# A nanobody against ribosomal protein bL21c, swap by swap

Let's begin with the surface our binder covered: a face made mostly of beta strands, where aromatic and aliphatic side chains lay alongside lysines and an arginine. It belongs to the large ribosomal subunit protein bL21c from the red algal group Rhodymeniophycidae.

Here is the target: MTYAVLDVSGTQIIVESGKFYDVNHLNANPGDIVHLNRVLFLKGDDNYLVGKPCINSVHVKAIILKHFNNNKVTVFKFKRKKNSRLKKGHRQKLTRIFIQDIIS

And here is the starting nanobody: EVQLVESGGGLVQPGGSLTLSCAASGFTISTYFMAWYRQAPGKKRELVAGILSNGRTFTADSVKGRFTISRDNAKNSVYLQMNSLRAEDTAVYYCAAYDVPPDDPQPPIEYWGQGTLVTVSS

Predicted starting complex, target first:
Amino acid sequence: MTYAVLDVSGTQIIVESGKFYDVNHLNANPGDIVHLNRVLFLKGDDNYLVGKPCINSVHVKAIILKHFNNNKVTVFKFKRKKNSRLKKGHRQKLTRIFIQDIIS
Amino acid sequence: EVQLVESGGGLVQPGGSLTLSCAASGFTISTYFMAWYRQAPGKKRELVAGILSNGRTFTADSVKGRFTISRDNAKNSVYLQMNSLRAEDTAVYYCAAYDVPPDDPQPPIEYWGQGTLVTVSS
Repeated sequence: MTYAVLDVSGTQIIVESGKFYDVNHLNANPGDIVHLNRVLFLKGDDNYLVGKPCINSVHVKAIILKHFNNNKVTVFKFKRKKNSRLKKGHRQKLTRIFIQDIIS
Repeated sequence: EVQLVESGGGLVQPGGSLTLSCAASGFTISTYFMAWYRQAPGKKRELVAGILSNGRTFTADSVKGRFTISRDNAKNSVYLQMNSLRAEDTAVYYCAAYDVPPDDPQPPIEYWGQGTLVTVSS
């Protein structure tokens, strides 16, 4: 079956239809259908296409589900001593998308 | 306990129509992402149609114009209207529910039904 490698906001992801992915924030509203055109690689059943850098004949339809901040809290250690370092995670603006179709 | 029960499958001639139902219990469907998938023998399961919690729908290009997803919140049920059926639509059809809570970075929790068989044969 088919998968594609996309470049979304500078991050590369491997996607299949019918699956969810979290990507860097996209300027779109929840419920919107967006077309992701930066397709770097497409694997079919018996063939593949490689972009230079993008495959012009392929795009991916995705549905915007929600926006959120990555709420990671990175605790360096479960230390009880005063000099332990609590490393706080940064907040990254993310968008959850659902891959509707890979269109070639 | 979350349960999804599909029904409405059967044998139908090419060009015919069939309506699949998915009855949900243990959650309220209006707050979930609901979808229909199908799997033909020896093939990977594929997305057919979906309905978002806000009511927006989508369908896979392979069934565009032929299949329509809908829901009835009062009956806590999701439907797949299948028209202009073809032999390649023969598959087991699965209802899926995805818990996609707002402001939660966790991956969606997936729930699946047992499937209902649709056979399109002349």

Every structure and binding effect here was predicted by computer; none was measured at the bench. Numbering runs sequentially along each chain, not by an antibody scheme. We'll go through a ranked series of variants, each made from the best design so far and compared with it.

## 1. R56K, P102E and P108V

In the binder's CDR2, R56 hydrogen-bonded to the backbone of target G31 and rested against G31 and I33. In CDR3, P102 grazed target K66, and P108 lay on target F20.

It would seem that these swaps left predicted affinity higher, and all three were carried forward. K56 kept the G31 contacts but lost I33, E102 still only grazed K66, and V108 reached target R96 as well as F20. Binder V100 lost its packing against K66. Perhaps glutamate suited the positive neighborhood, but we can't credit any single swap.

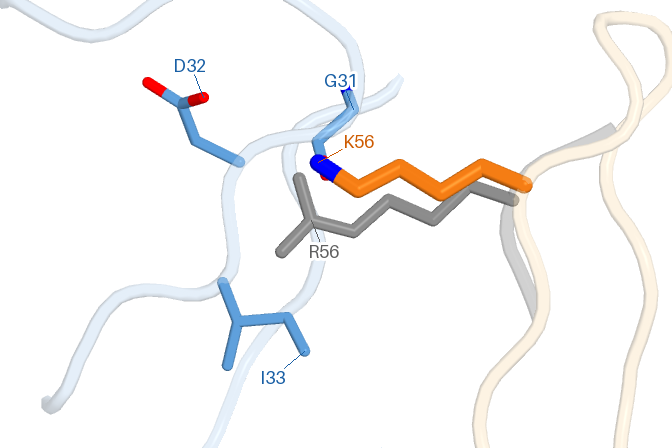
R56K beside target G31, D32 and I33, with the old side chain gray, the new one orange and target residues blue. The close-ups each come from a single predicted structure, whose polar contacts are dashed; the text goes by what most predictions agree on, which may be fewer bonds.

## 2. F33R, F58W and T59G

F33, in the binder's CDR1, sat against target F20 and F98. In CDR2, F58 covered target I63, F98 and Q100, while the backbone of T59 hydrogen-bonded to Q100.

Following these swaps, the binder was expected to bind far less tightly. No reliable pose emerged, so it is only an inference that disturbing the aromatic packing caused the loss.

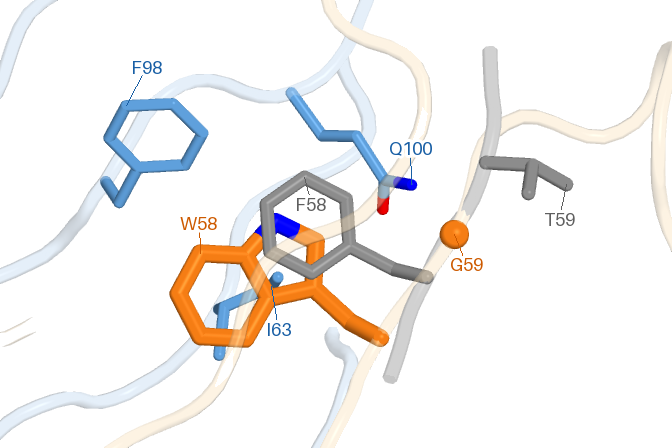
F58W and T59G with target I63, F98 and Q100.

## 3. V100A and P101T

Now look at CDR3, where V100 leaned on target F20 and P101 made a backbone hydrogen bond to target K66.

The computed call on this pair was worse. The binder could not be placed with confidence. Alanine may have offered too little contact, or losing proline may have loosened the loop.

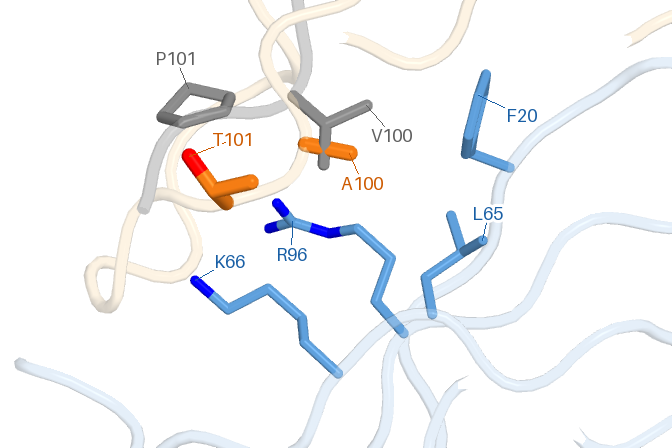
V100A and P101T with target F20, L65, K66 and R96.

## 4. T59R and Y98T

Binder T59 held target Q100 through its backbone, and Y98, in CDR3, packed against target F20.

Note that these swaps greatly weakened predicted affinity. We had no trustworthy structure to inspect. Threonine probably could not cover F20 as a ring did, though the arginine may also have contributed.

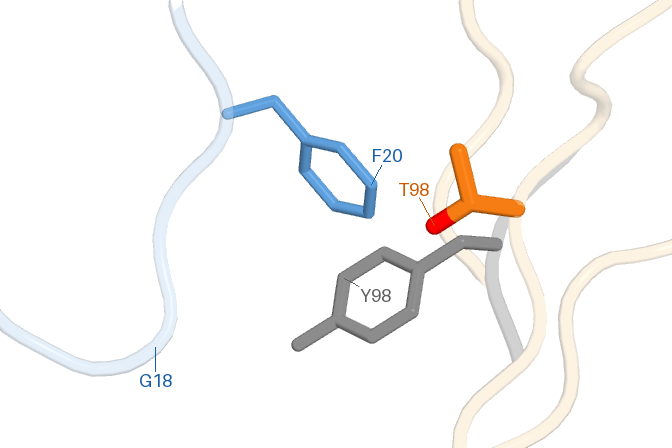
Y98T with target G18 and F20.

## 5. D103W

D103, in the binder's CDR3, only brushed target K66. Here it became the largest side chain available.

The D103W variant's modelled affinity was roughly maintained, and the swap was not kept. Tryptophan merely skimmed target K66 and F68, which suggests this position lay too far toward the rim for the extra bulk to matter.

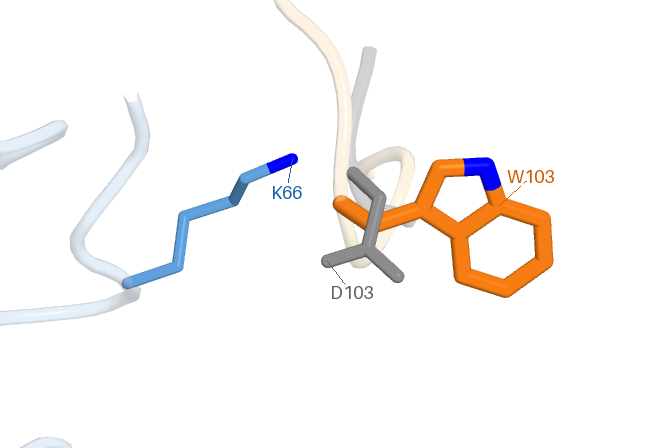
D103W with target K66.

## 6. F58L and T59Y

Back in CDR2, F58 lay across target I63, F98 and Q100, next to the backbone bond from binder T59 to Q100.

It would seem that this pair left predicted affinity much lower. The binding geometry was uncertain. Leucine is hydrophobic but lacks phenylalanine's broad, flat face, which may have mattered; so may the added bulk of tyrosine.

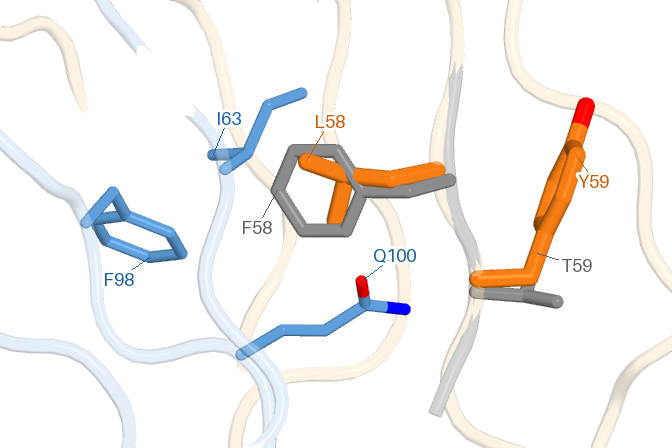
F58L and T59Y with target I63, F98 and Q100.

## 7. F33I, T59Y and D103G

This step changed every CDR. Binder F33 had rested on target F20 and F98, T59 had bonded to target Q100, and D103 had lightly touched target K66.

After these swaps, the binder was predicted to hold the target far more weakly, with no dependable pose. Losing the ring at 33 is a plausible cause, but we can't separate it from the other changes.

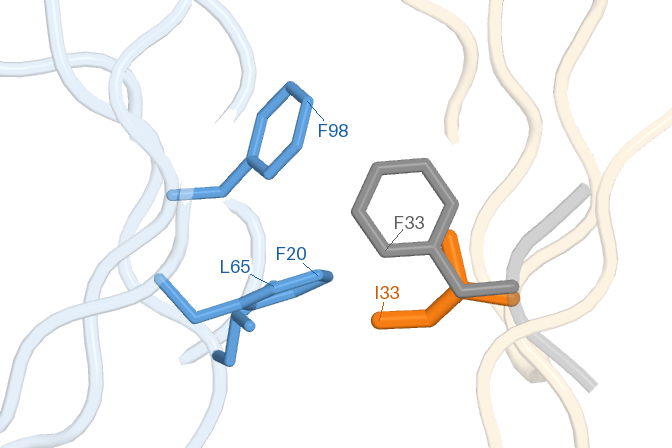
F33I with target F20, L65 and F98.

## 8. K56N and F58T

Within CDR2, K56 touched target G31 and hydrogen-bonded to its backbone, while F58 packed against target I63, F98 and Q100.

The prediction's call here was far worse, and the new contacts remained unresolved. A small, polar threonine would probably leave that largely hydrophobic patch poorly covered, although shortening residue 56 could have added to the cost.

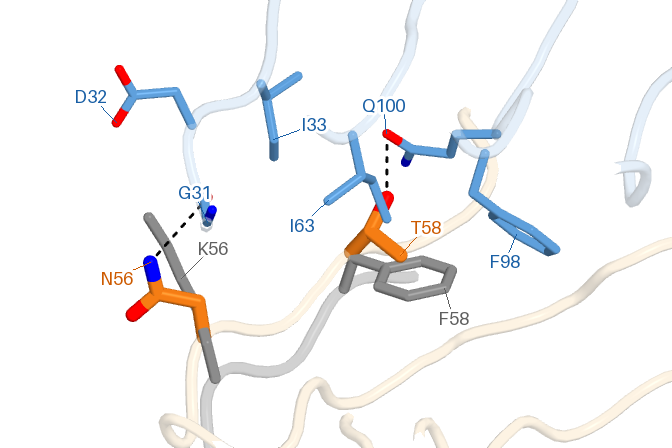
F58T and K56N with target G31, D32, I33, I63, F98 and Q100.

## 9. F33R

Here we see F33R alone, replacing the CDR1 ring that met target F20 and F98.

Note that this swap sharply weakened computed affinity. No convincing complex came out, but the likely difficulty was putting a charged, flexible group against a nonpolar surface. This swap could have sufficed for the loss in step 2, which doesn't clear its companions there.

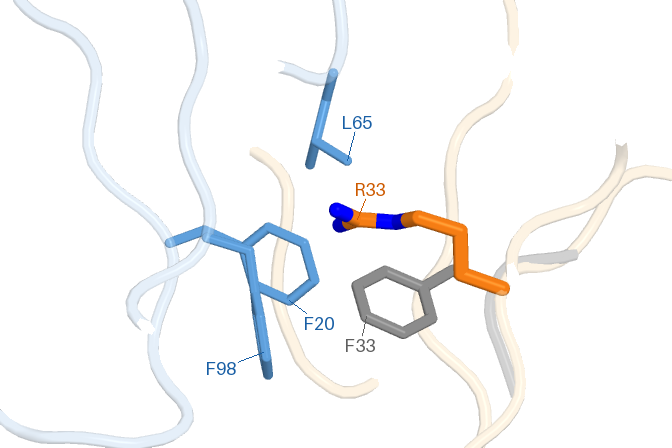
F33R laid onto the earlier design's pose, with target F20, L65 and F98.

## 10. Q106D and P107G

Further along CDR3, Q106 made a backbone hydrogen bond to target R96. Its neighbor P107 had no lasting contact with the target.

This variant's predicted affinity decreased steeply, and its placement was unclear. The old contacts don't readily explain that, since aspartate has the same backbone to offer. Possibly exchanging rigid proline for flexible glycine unsettled the loop.

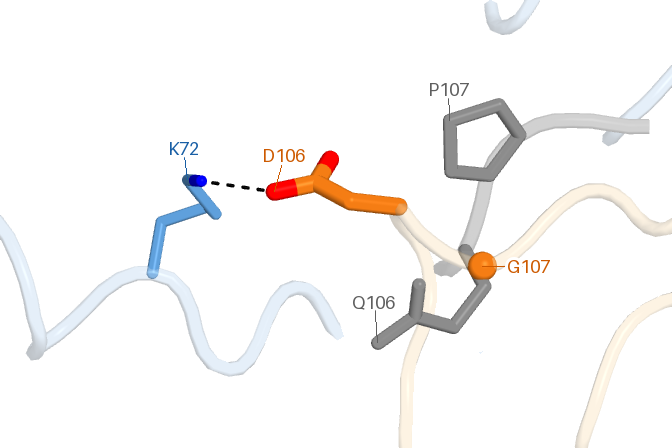
Q106D and P107G with target K72.

## 11. F33L

This time the binder's F33, packed against target F20 and F98, became leucine.

It would seem that F33L left expected affinity lower, though the drop was less severe than with arginine. Without a firm pose, we can only infer that leucine preserved some hydrophobic contact while fitting less well than the ring.

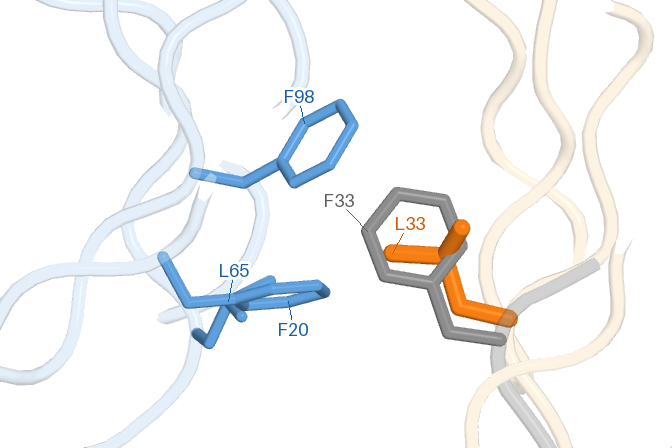
F33L with target F20, L65 and F98.

## 12. F58R

Now consider binder F58 by itself, the CDR2 ring lying over target I63, F98 and Q100.

Following F58R, the binder was predicted to bind much less tightly. The model settled on no clear arrangement. Presumably, burying a charge against isoleucine and phenylalanine was a poor exchange for aromatic packing.

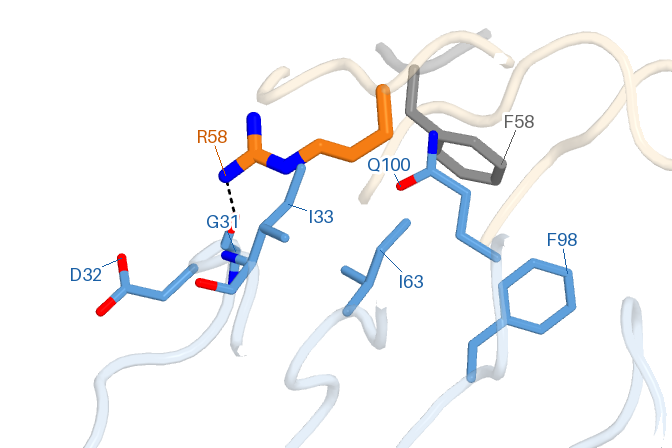
F58R with target G31, D32, I33, I63, F98 and Q100.

## 13. F33Y

This swap added a hydroxyl to the CDR1 ring that contacted target F20 and F98.

The computed call on F33Y was far worse. There was no secure pose to show why, but the hydroxyl may have lacked room or a hydrogen-bond partner. Taken with arginine and leucine, this suggested a site sensitive to both shape and polarity.

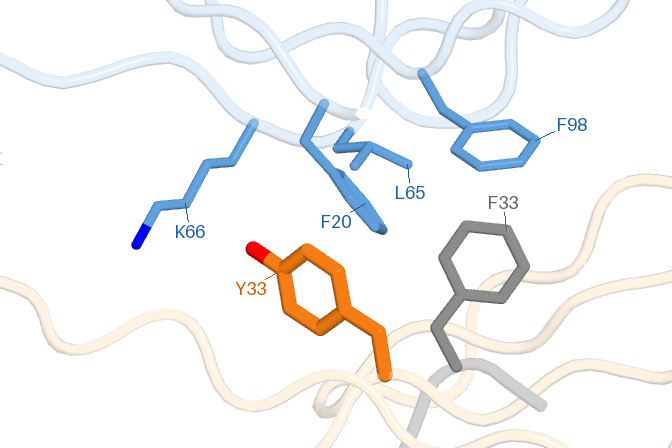
F33Y with target F20, L65, K66 and F98.

## 14. V100D

V100, in the binder's CDR3, rested on target F20. Aspartate is similar in size but negatively charged.

The V100D variant's predicted affinity increased, making it the best design so far. D100 gave up F20, packed against target K66 and R96, and formed salt bridges with them. Binder D104 also regained a backbone hydrogen bond to K66 seen in the starting design. Pairing with those positive charges apparently outweighed the lost hydrophobic contact.

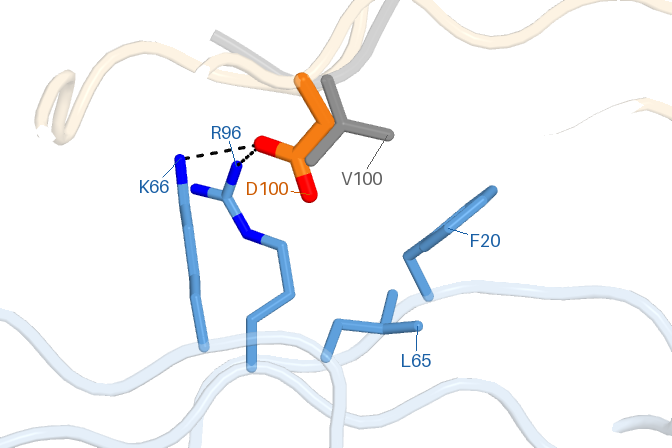
V100D with target F20, L65, K66 and R96.

## 15. F33I, F58L and E102Y

With D100 in place, binder F33 still met target F20 and F98, F58 covered target I63, F98 and Q100, and E102 skimmed target K66.

Note that this combination greatly weakened modelled affinity. Binder I33 touched target F20 and L65 but no longer F98. L58 kept the same partners, and Y102 stayed at the fringe of K66. Thinner packing around F98 is a reasonable guess, though the swaps weren't separated.

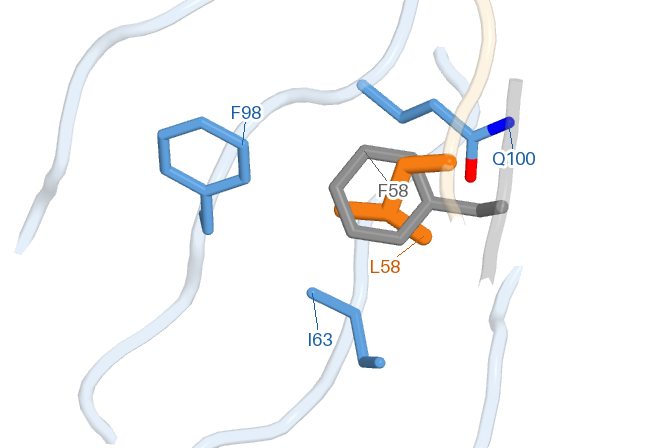
F58L with target I63, F98 and Q100.

## 16. N54I and V108P

N54, in CDR2, made no consistent target contact. V108, in CDR3, lay against target F20 and R96, and here it returned to the starting proline.

It would seem that this pair left predicted affinity higher, and both swaps were kept. I54 just reached target G31, while P108 retained F20 and R96. In the framework, binder D61 gained packing against target D101 and I103, although binder K64 came near the like-charged target K61. Proline may have steadied CDR3, but the contacts don't tell us which swap helped.

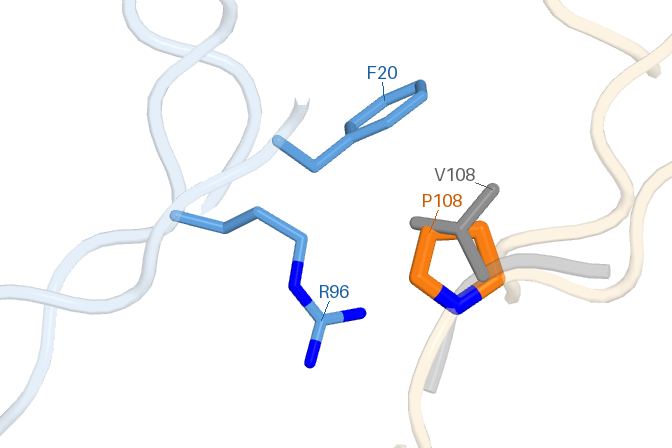
V108P with target F20 and R96.

## 17. Y98Q

The binder's Y98 set its CDR3 ring against target F20, and this swap substituted a flexible amide.

Following Y98Q, the binder was expected to bind far less tightly, so tyrosine stayed. Q98 still touched F20, but the pose shifted: binder Y37 lost its packing on target G18, K44 left target M1, and T59 lost its backbone bond to target Q100. The ring probably helped seat the whole nanobody.

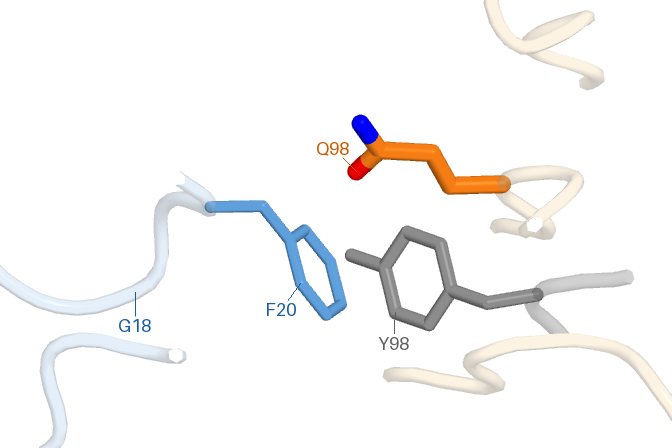
Y98Q with target G18 and F20.

## What this target wants from a binder

The best design overall came from step 16 and differed from the start by N54I, R56K, V100D and P102E. It was predicted to be far better than the start, with moderate confidence in its modelled interface.

Here is its sequence: EVQLVESGGGLVQPGGSLTLSCAASGFTISTYFMAWYRQAPGKKRELVAGILSIGKTFTADSVKGRFTISRDNAKNSVYLQMNSLRAEDTAVYYCAAYDDPEDDPQPPIEYWGQGTLVTVSS

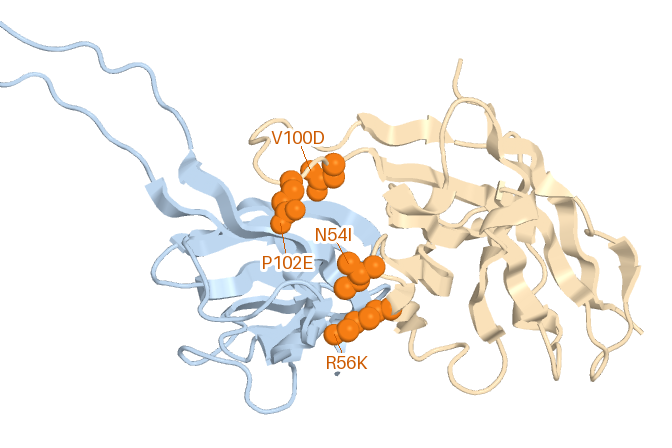
The whole final complex, with the target pale blue, the binder pale orange and side chains that differ from the start as orange spheres.

So what should you take home? The predictions favored an aromatic core, with binder F33 on target F20 and F98, binder F58 on target I63, F98 and Q100, and binder Y98 on target F20. Beside that core, they favored aspartate at binder position 100, paired with target K66 and R96.

Around it, framework Y37 and L47 rested on target G18, while the backbones of binder T59, P101, D104, P105 and Q106 bonded to target Q100, K66 or R96. Preserving those loop shapes therefore looked prudent. Both proline and valine appeared at binder position 108 in improved designs, and I54, K56 and E102 arrived only alongside other swaps, so their individual worth stayed open.

Extra bulk at binder position 103 bought nothing. Above all, the predictions argued against shrinking the core rings or making them more polar, even by a single hydroxyl at position 33.